The binder covers a face of β-strands, along with a neighbouring helix, on the XRCC4 N-terminal domain-containing protein of Schistosoma rodhaini. It is a helical minibinder of 84 residues. All structures here are computed, and the effect of each change is inferred from those predictions rather than measured.

Target: MQIKLCGDAKISGYTVIFVYHENSISITAIKNGLWHTVVDSAKLDELCDLVKQTRNQYTQNLSESFSSSDPSSCFTLREEGANLNFVWSKEIKKGIKVSIYILNAILDHLRMFSLTTFI

Starting binder: SFSRRRLIAAFALARYIARKKGLKISPELERQIENHRSLSIREIIEVLEKLYRFFEENNPDKDTDIEFLMALIEFLIEQVRRSA

A model of the two together, with the target as the first chain:
Amino acid sequence: MQIKLCGDAKISGYTVIFVYHENSISITAIKNGLWHTVVDSAKLDELCDLVKQTRNQYTQNLSESFSSSDPSSCFTLREEGANLNFVWSKEIKKGIKVSIYILNAILDHLRMFSLTTFI
Amino acid sequence: SFSRRRLIAAFALARYIARKKGLKISPELERQIENHRSLSIREIIEVLEKLYRFFEENNPDKDTDIEFLMALIEFLIEQVRRSA
Repeated sequence: MQIKLCGDAKISGYTVIFVYHENSISITAIKNGLWHTVVDSAKLDELCDLVKQTRNQYTQNLSESFSSSDPSSCFTLREEGANLNFVWSKEIKKGIKVSIYILNAILDHLRMFSLTTFI
Repeated sequence: SFSRRRLIAAFALARYIARKKGLKISPELERQIENHRSLSIREIIEVLEKLYRFFEENNPDKDTDIEFLMALIEFLIEQVRRSA
């Protein structure tokens, strides 16, 4: 069992982690709640086809966007009801942008383990 | 040093998945997770290994969320070992 890539960042006050494993991406965001989703391989292929990139190119771009100051990259997080809308956009080619939309949230579990001493 | 953010996320996800699947993490392990800031590096690795085995033993159908969690736990064990 192996992870191909993992990245984490603080984005708009959220702790965000992505994991690339077995041709799928999971994204988890934590602040006052827990939000989680999986972009399965079929959806990931769709996103890669849209921007004419291989899975490796796409996931490397995502990893680089998480790890540092890439002026061509942008992350946006917005709470929409119980869900968290996660958008990553990056200009890969002149006039072409890549965006990922994530619309699932898992709210209930923060309350189950939320001791106020979580640093 | 290792990323405390990744550790916290893994613990949160573990509790969520266990509840979603009707699985019970032992009270002793729950206490260690709650008090993770008091654990030594060796103890953090032990907690992560216990969580890995727990989900491995309770994953007969190769559930996608459990597989992702186990992969993340394995990755964290490696990171924590390198930071020691």

Every swap is in the binder, and each design is compared with the parent, the best sequence so far. Swaps come in groups, so none can be credited or blamed alone.

Bearing p.Ile8Met, p.Lys20Val, p.Tyr52Ala and p.Glu67Tyr, design 1 is predicted to bind much less strongly. Ile8, in helix 1, rests against target Phe118, whereas Met8 finds no lasting partner, and binder Leu13 leaves target His36. Tyr67 removes a like-charge pairing with target Glu22 but gains nothing. Positions 20 and 52 are off the interface.

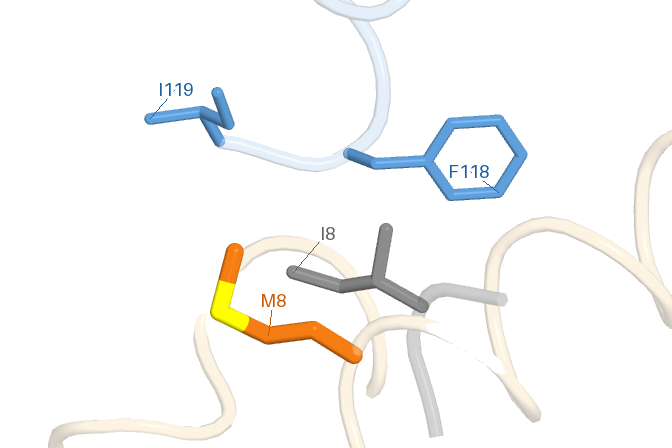
Close-up of p.Ile8Met near target Phe118 and Ile119, with the old side chain gray, the new one orange and target residues blue. Each close-up shows one of several predicted models, with close polar atoms joined by dashes; the text goes by what most predictions agree on, which may be fewer bonds.

For design 2, with p.Ser3His, p.Arg15Lys, p.Tyr16His and p.Ala71Asn, predicted affinity is far lower. The parent's Tyr16 lies against target Leu34 and Ile106, and Ala71 against target His21. More polar replacements may suit these spots poorly, but the variant cannot be placed reliably enough to check.

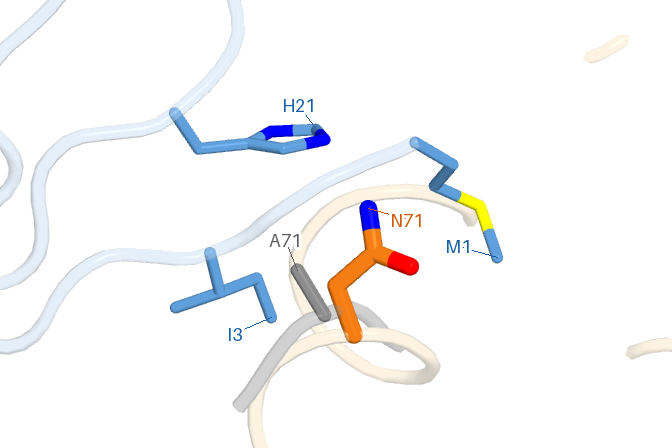
Position 71 with p.Ala71Asn, near target Met1, Ile3 and His21.

The call for design 3, p.Ala12Val, p.Glu67Gln, p.Leu72Phe and p.Glu74Phe, is that predicted binding is sharply down. Ala12 grazes target Ile30 and Leu34, and Leu72 meets target Val19. Extra bulk could crowd either site, though the new arrangement is uncertain.

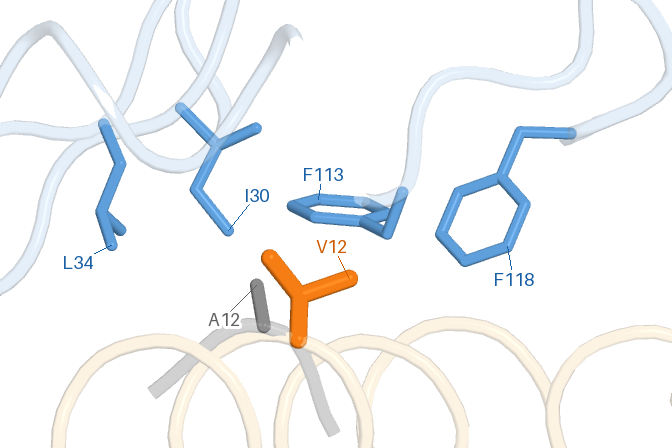
The p.Ala12Val swap, overlaid on the parent's pose, with target Ile30, Leu34, Phe113 and Phe118.

With p.Arg15His, p.Glu67Asp and p.Leu72Val, design 4 is expected to bind much more weakly. No dependable complex emerges. Arg15 only brushes target Met112, so the more substantial contact at risk is Leu72 on target Val19, which a shorter valine may not reach.

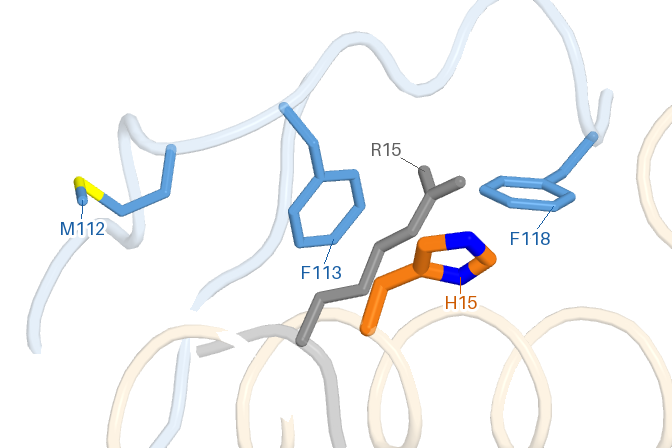
Close-up of p.Arg15His beside target Met112, Phe113 and Phe118.

Design 5 carries p.Ile8Thr, p.Glu30Val and p.Phe68His, and its predicted affinity is higher. Phe68, in helix 4, sits among target Val19, His21, Ser24, Ile25, Ser26 and Val38. His68 keeps all but Val38 and adds hydrogen bonds to both serines and the backbone of Val19 and His21. A polar ring plausibly suits this partly polar site better than phenylalanine, which has no side-chain donor or acceptor.

Val30 makes no lasting contact. Thr8 gives up target Phe118, so that loss alone probably does not explain design 1. Design 5 becomes the parent.

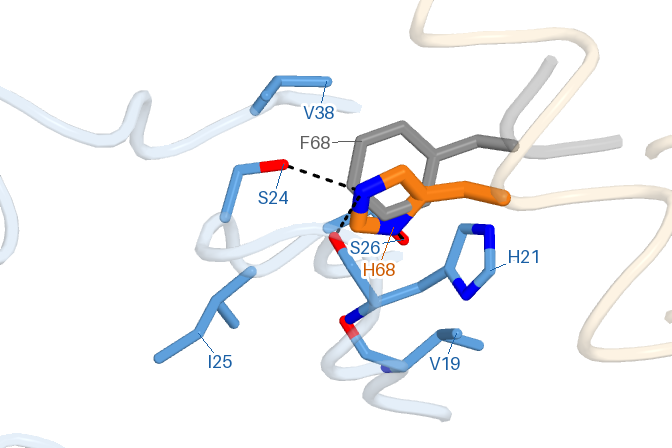
The p.Phe68His swap among target Val19, His21, Ser24, Ile25, Ser26 and Val38.

For design 6, p.Leu13Thr, p.Arg19Gly and p.Arg37His, computed binding is far down, with no trustworthy placement. Leu13 covers target Leu34 and His36, while both arginines touch the target only lightly. Threonine offers less nonpolar surface, and glycine may loosen helix 1.

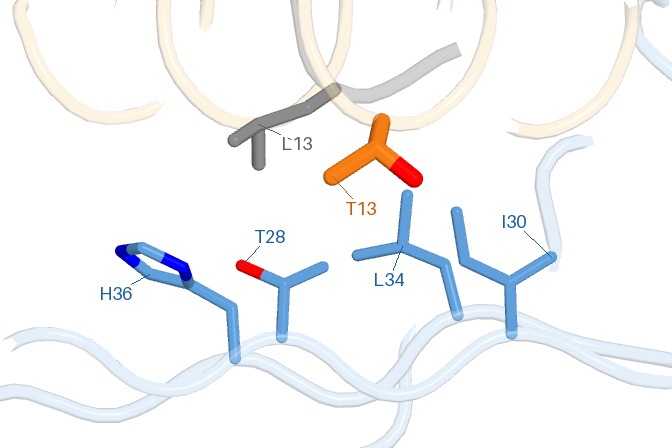
The p.Leu13Thr swap, overlaid on the parent's pose, near target Thr28, Ile30, Leu34 and His36.

Bearing p.Arg6Ser, p.Leu13His and p.Tyr16Lys, design 7 is predicted to bind much less strongly. In the parent, Arg6 forms a salt bridge with target Asp8, and Leu13 and Tyr16 share target Leu34. The new contacts are unresolved, but histidine and lysine seem poor partners for that leucine.

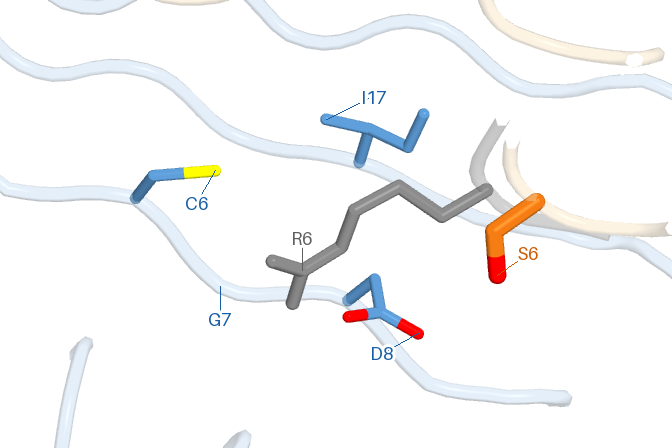
The p.Arg6Ser swap, overlaid on the parent's pose, beside target Cys6, Gly7, Asp8 and Ile17.

For design 8, with p.Arg5Glu, p.Ala9Lys and p.Glu74Pro, modelled affinity is far lower and the pose is uncertain. Glu5 could relieve Arg5's repulsion with target Lys10. However, Lys9 brings a long charged chain toward target Ile17 and Ile30, while Pro74 removes a salt bridge to target Lys4 and may distort helix 4.

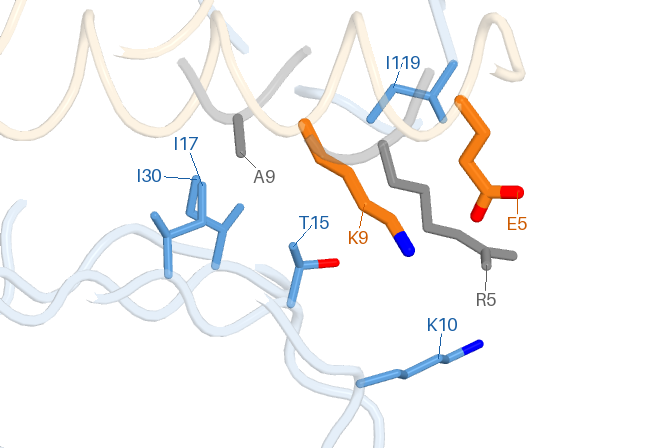
The p.Arg5Glu and p.Ala9Lys swaps, overlaid on the parent's pose, near target Lys10, Thr15, Ile17 and Ile30.

The call for design 9, p.Glu34Ala, p.His68Tyr, p.Leu72Ile and p.Glu74Gln, is a steep fall in predicted binding. Tyrosine is probably too long to reproduce His68's hydrogen bonds, Ile72 reshapes the side chain facing target Ile17 and Val19, and Gln74 lacks the charge that pairs with target Lys4. No reliable structure distinguishes these possibilities.

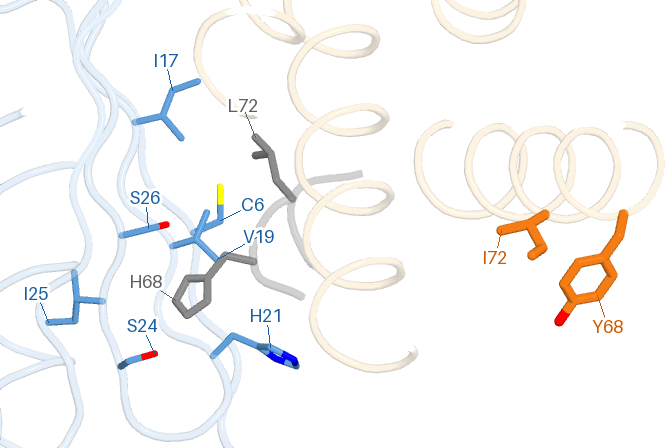
The p.His68Tyr and p.Leu72Ile swaps, overlaid on the parent's pose, with target Ile17, Val19, His21, Ser24 and Ser26.

With p.Ala12Gly, p.Arg19Leu and p.Asp65Ala, design 10 is expected to bind less strongly. Ala65 cannot make Asp65's hydrogen bond to target His36, Gly12 only skims the surface, and binder Tyr16 leaves target Leu34. New contacts, including Leu19 on target Met112, apparently do not compensate.

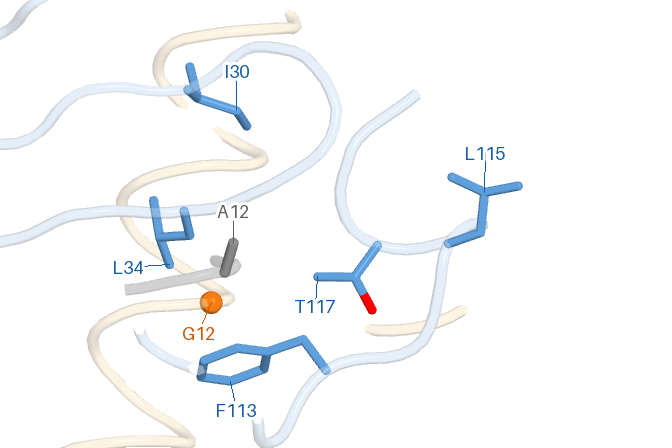
Close-up of p.Ala12Gly near target Ile30, Leu34 and Phe113.

Design 11 has p.Asp65Glu, p.Ala71Trp and p.Phe75Ala, and its predicted affinity is similar to the parent's. Glu65 keeps the bond to target His36. Ala75 surrenders most of Phe75's contact with target Lys4, Leu5 and Cys6, while Trp71 reaches Lys4 and hydrogen-bonds to the Leu5 backbone. One large ring may be standing in for another. The parent stays.

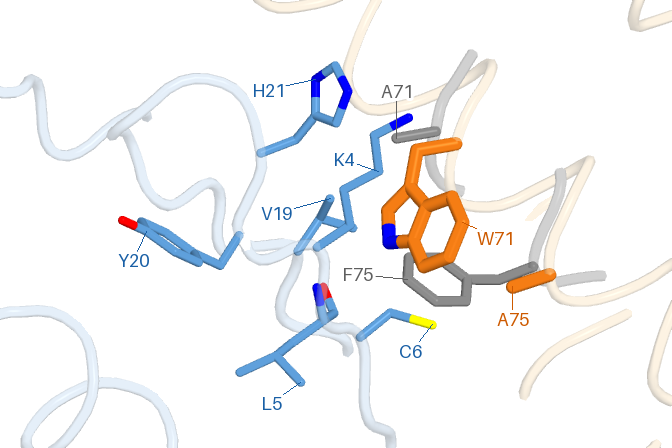
The p.Ala71Trp and p.Phe75Ala swaps beside target Lys4, Leu5, Cys6 and His21.

For design 12, p.Arg15Ser, p.Tyr16Leu, p.Ile17Gln and p.Phe75Tyr, computed binding is flat. The binder shifts, and Tyr75 hydrogen-bonds to target Asp8 while binder Asp65 loses target His36. Leu16 keeps target Leu110 but not Leu34, Ser15 trades target Phe113 for Phe118, and position 17 stays off the interface. Gains and losses seem to cancel, and the parent is kept.

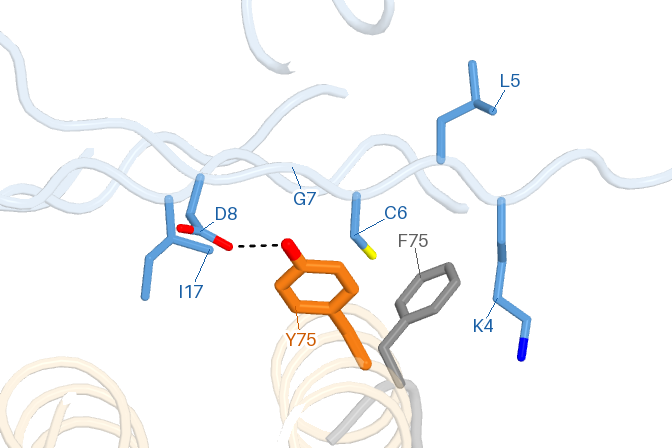
Close-up of p.Phe75Tyr along target Cys6, Gly7 and Asp8.

Bearing p.Ala9Gly, p.Glu67Tyr and p.Ala71Thr, design 13 is predicted to bind less strongly. Tyr67 gains target His21 and Glu22, and Thr71 trades His21 for target Lys4 and Val19. Binder His68 loses its bond to the Val19 backbone, but design 11 tolerates that, so the contacts leave the drop unexplained. Glycine's low helix propensity may contribute.

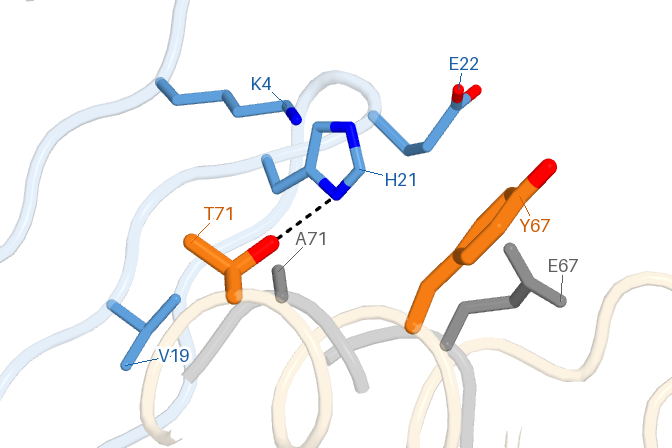
The p.Ala71Thr and p.Glu67Tyr swaps near target Lys4, Val19, His21 and Glu22.

For design 14, with p.Ala9Phe, p.Glu34Ala and p.Arg37Met, predicted affinity is far lower, and no convincing complex forms in the model. Glu34 and Arg37, in helix 2, only brush target Phe118 and Ile119. Ala9 faces target Thr15, Ile17 and Ile30, where a phenyl ring may not fit.

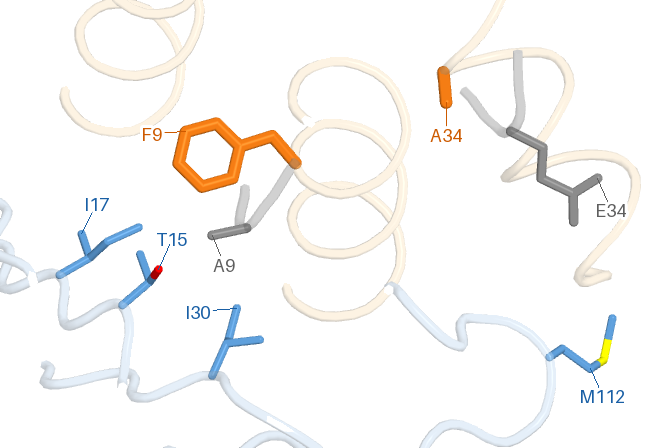
The p.Ala9Phe and p.Glu34Ala swaps, overlaid on the parent's pose, with target Thr15, Ile17, Ile30 and Met112.

The call for design 15, p.Arg6Met, p.Arg15Leu, p.Leu23Ile and p.Glu67Asp, is that predicted binding is up. Met6 gives up Arg6's salt bridge and lies along target Cys6, Gly7 and Asp8. Binder Arg5 now pairs with Asp8 and rests on target Ala9 and Lys10, so one arginine may suffice here, with flexible methionine covering the strand beside it. Binder Thr8 gains target Phe118, while Leu15, Ile23 and Asp67 make little or no contact. This becomes the parent.

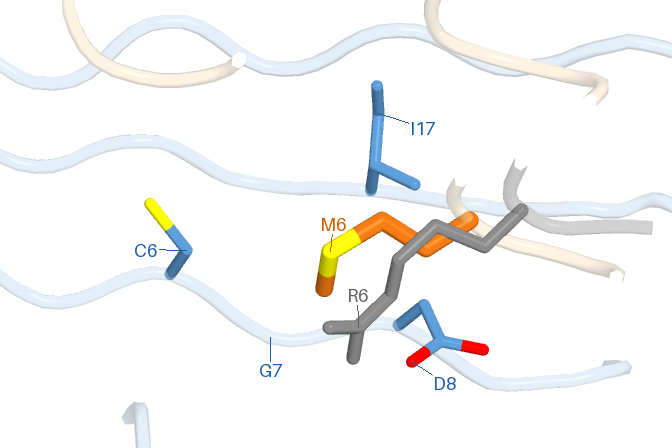
Close-up of p.Arg6Met with target Cys6, Gly7, Asp8 and Ile17.

With p.Ser3Ala, p.Arg5Tyr, p.His68Phe and p.Phe75Asn, design 16 is expected to bind much more weakly. The binder docks differently, with Phe68 against target Ile30 and Leu115. Gone are the bonds from Ser3 and Arg5 to target Asp8, His68's network and Phe75's contact with target Cys6. The starting binder holds its place with Phe68, so the combined losses probably drive the move.

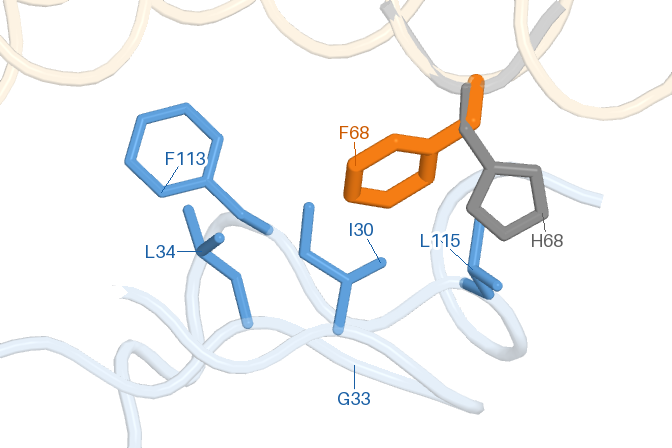
The p.His68Phe swap, with the old binder overlaid on the new pose, near target Ile30, Leu34, Phe113 and Leu115.

Design 17 carries p.Ser3Glu, p.Leu13Tyr and p.Glu34Asp, and its predicted affinity is far lower. Glu3 loses Ser3's hydrogen bond to target Asp8 and may repel that residue. The shorter Asp34 no longer reaches target Phe113. Tyr13 keeps target His36, but binder Arg5 and Met6 each lose part of their footing.

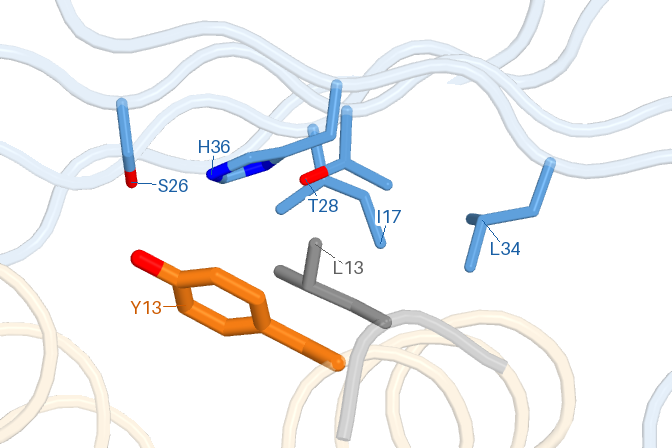
Close-up of p.Leu13Tyr near target Ile17, Thr28, Leu34 and His36.

The best overall is design 15, which combines its own swaps with those of design 5. Its modelled interface is confident, and it is predicted to bind far better than the start.

Final binder: SFSRRMLTAAFALALYIARKKGIKISPELVRQIENHRSLSIREIIEVLEKLYRFFEENNPDKDTDIDHLMALIEFLIEQVRRSA

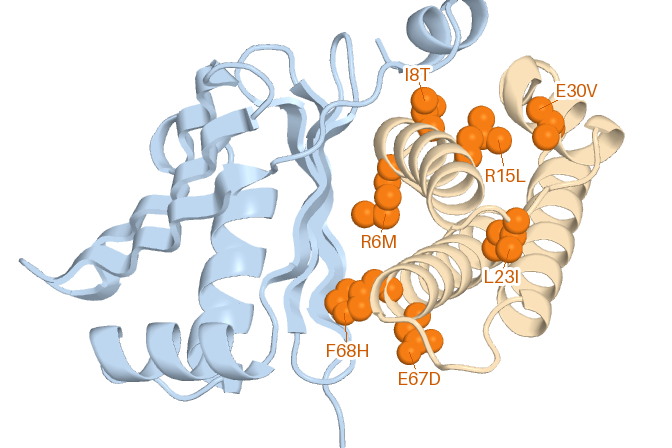
The final complex, target pale blue and binder pale orange, with side chains that differ from the start as orange spheres.

On binder helix 4, the predictions favor histidine at 68, bonding to the target's serines and strand backbone, and Leu72 over target Val19. They also favor acids at 65 and 74 for target His36 and Lys4, and a large ring at 75, or perhaps 71, near the target's first strand.

Around helix 1, they favor Ser3 and Arg5 facing target Asp8 with Met6 alongside, alanines at 9 and 12, Leu13 at target His36, and a large, mostly nonpolar residue at 16. In the final model, binder Arg19 pairs with target Asp108, while Glu34 and Arg37 engage the region from target Phe113 to Ile119.

With the caveat that no swap is tested alone, the predictions argue against bulk at 9 or 12, replacing Leu13 or Leu72, an acid beside target Asp8, and glycine or proline within the contacting helices.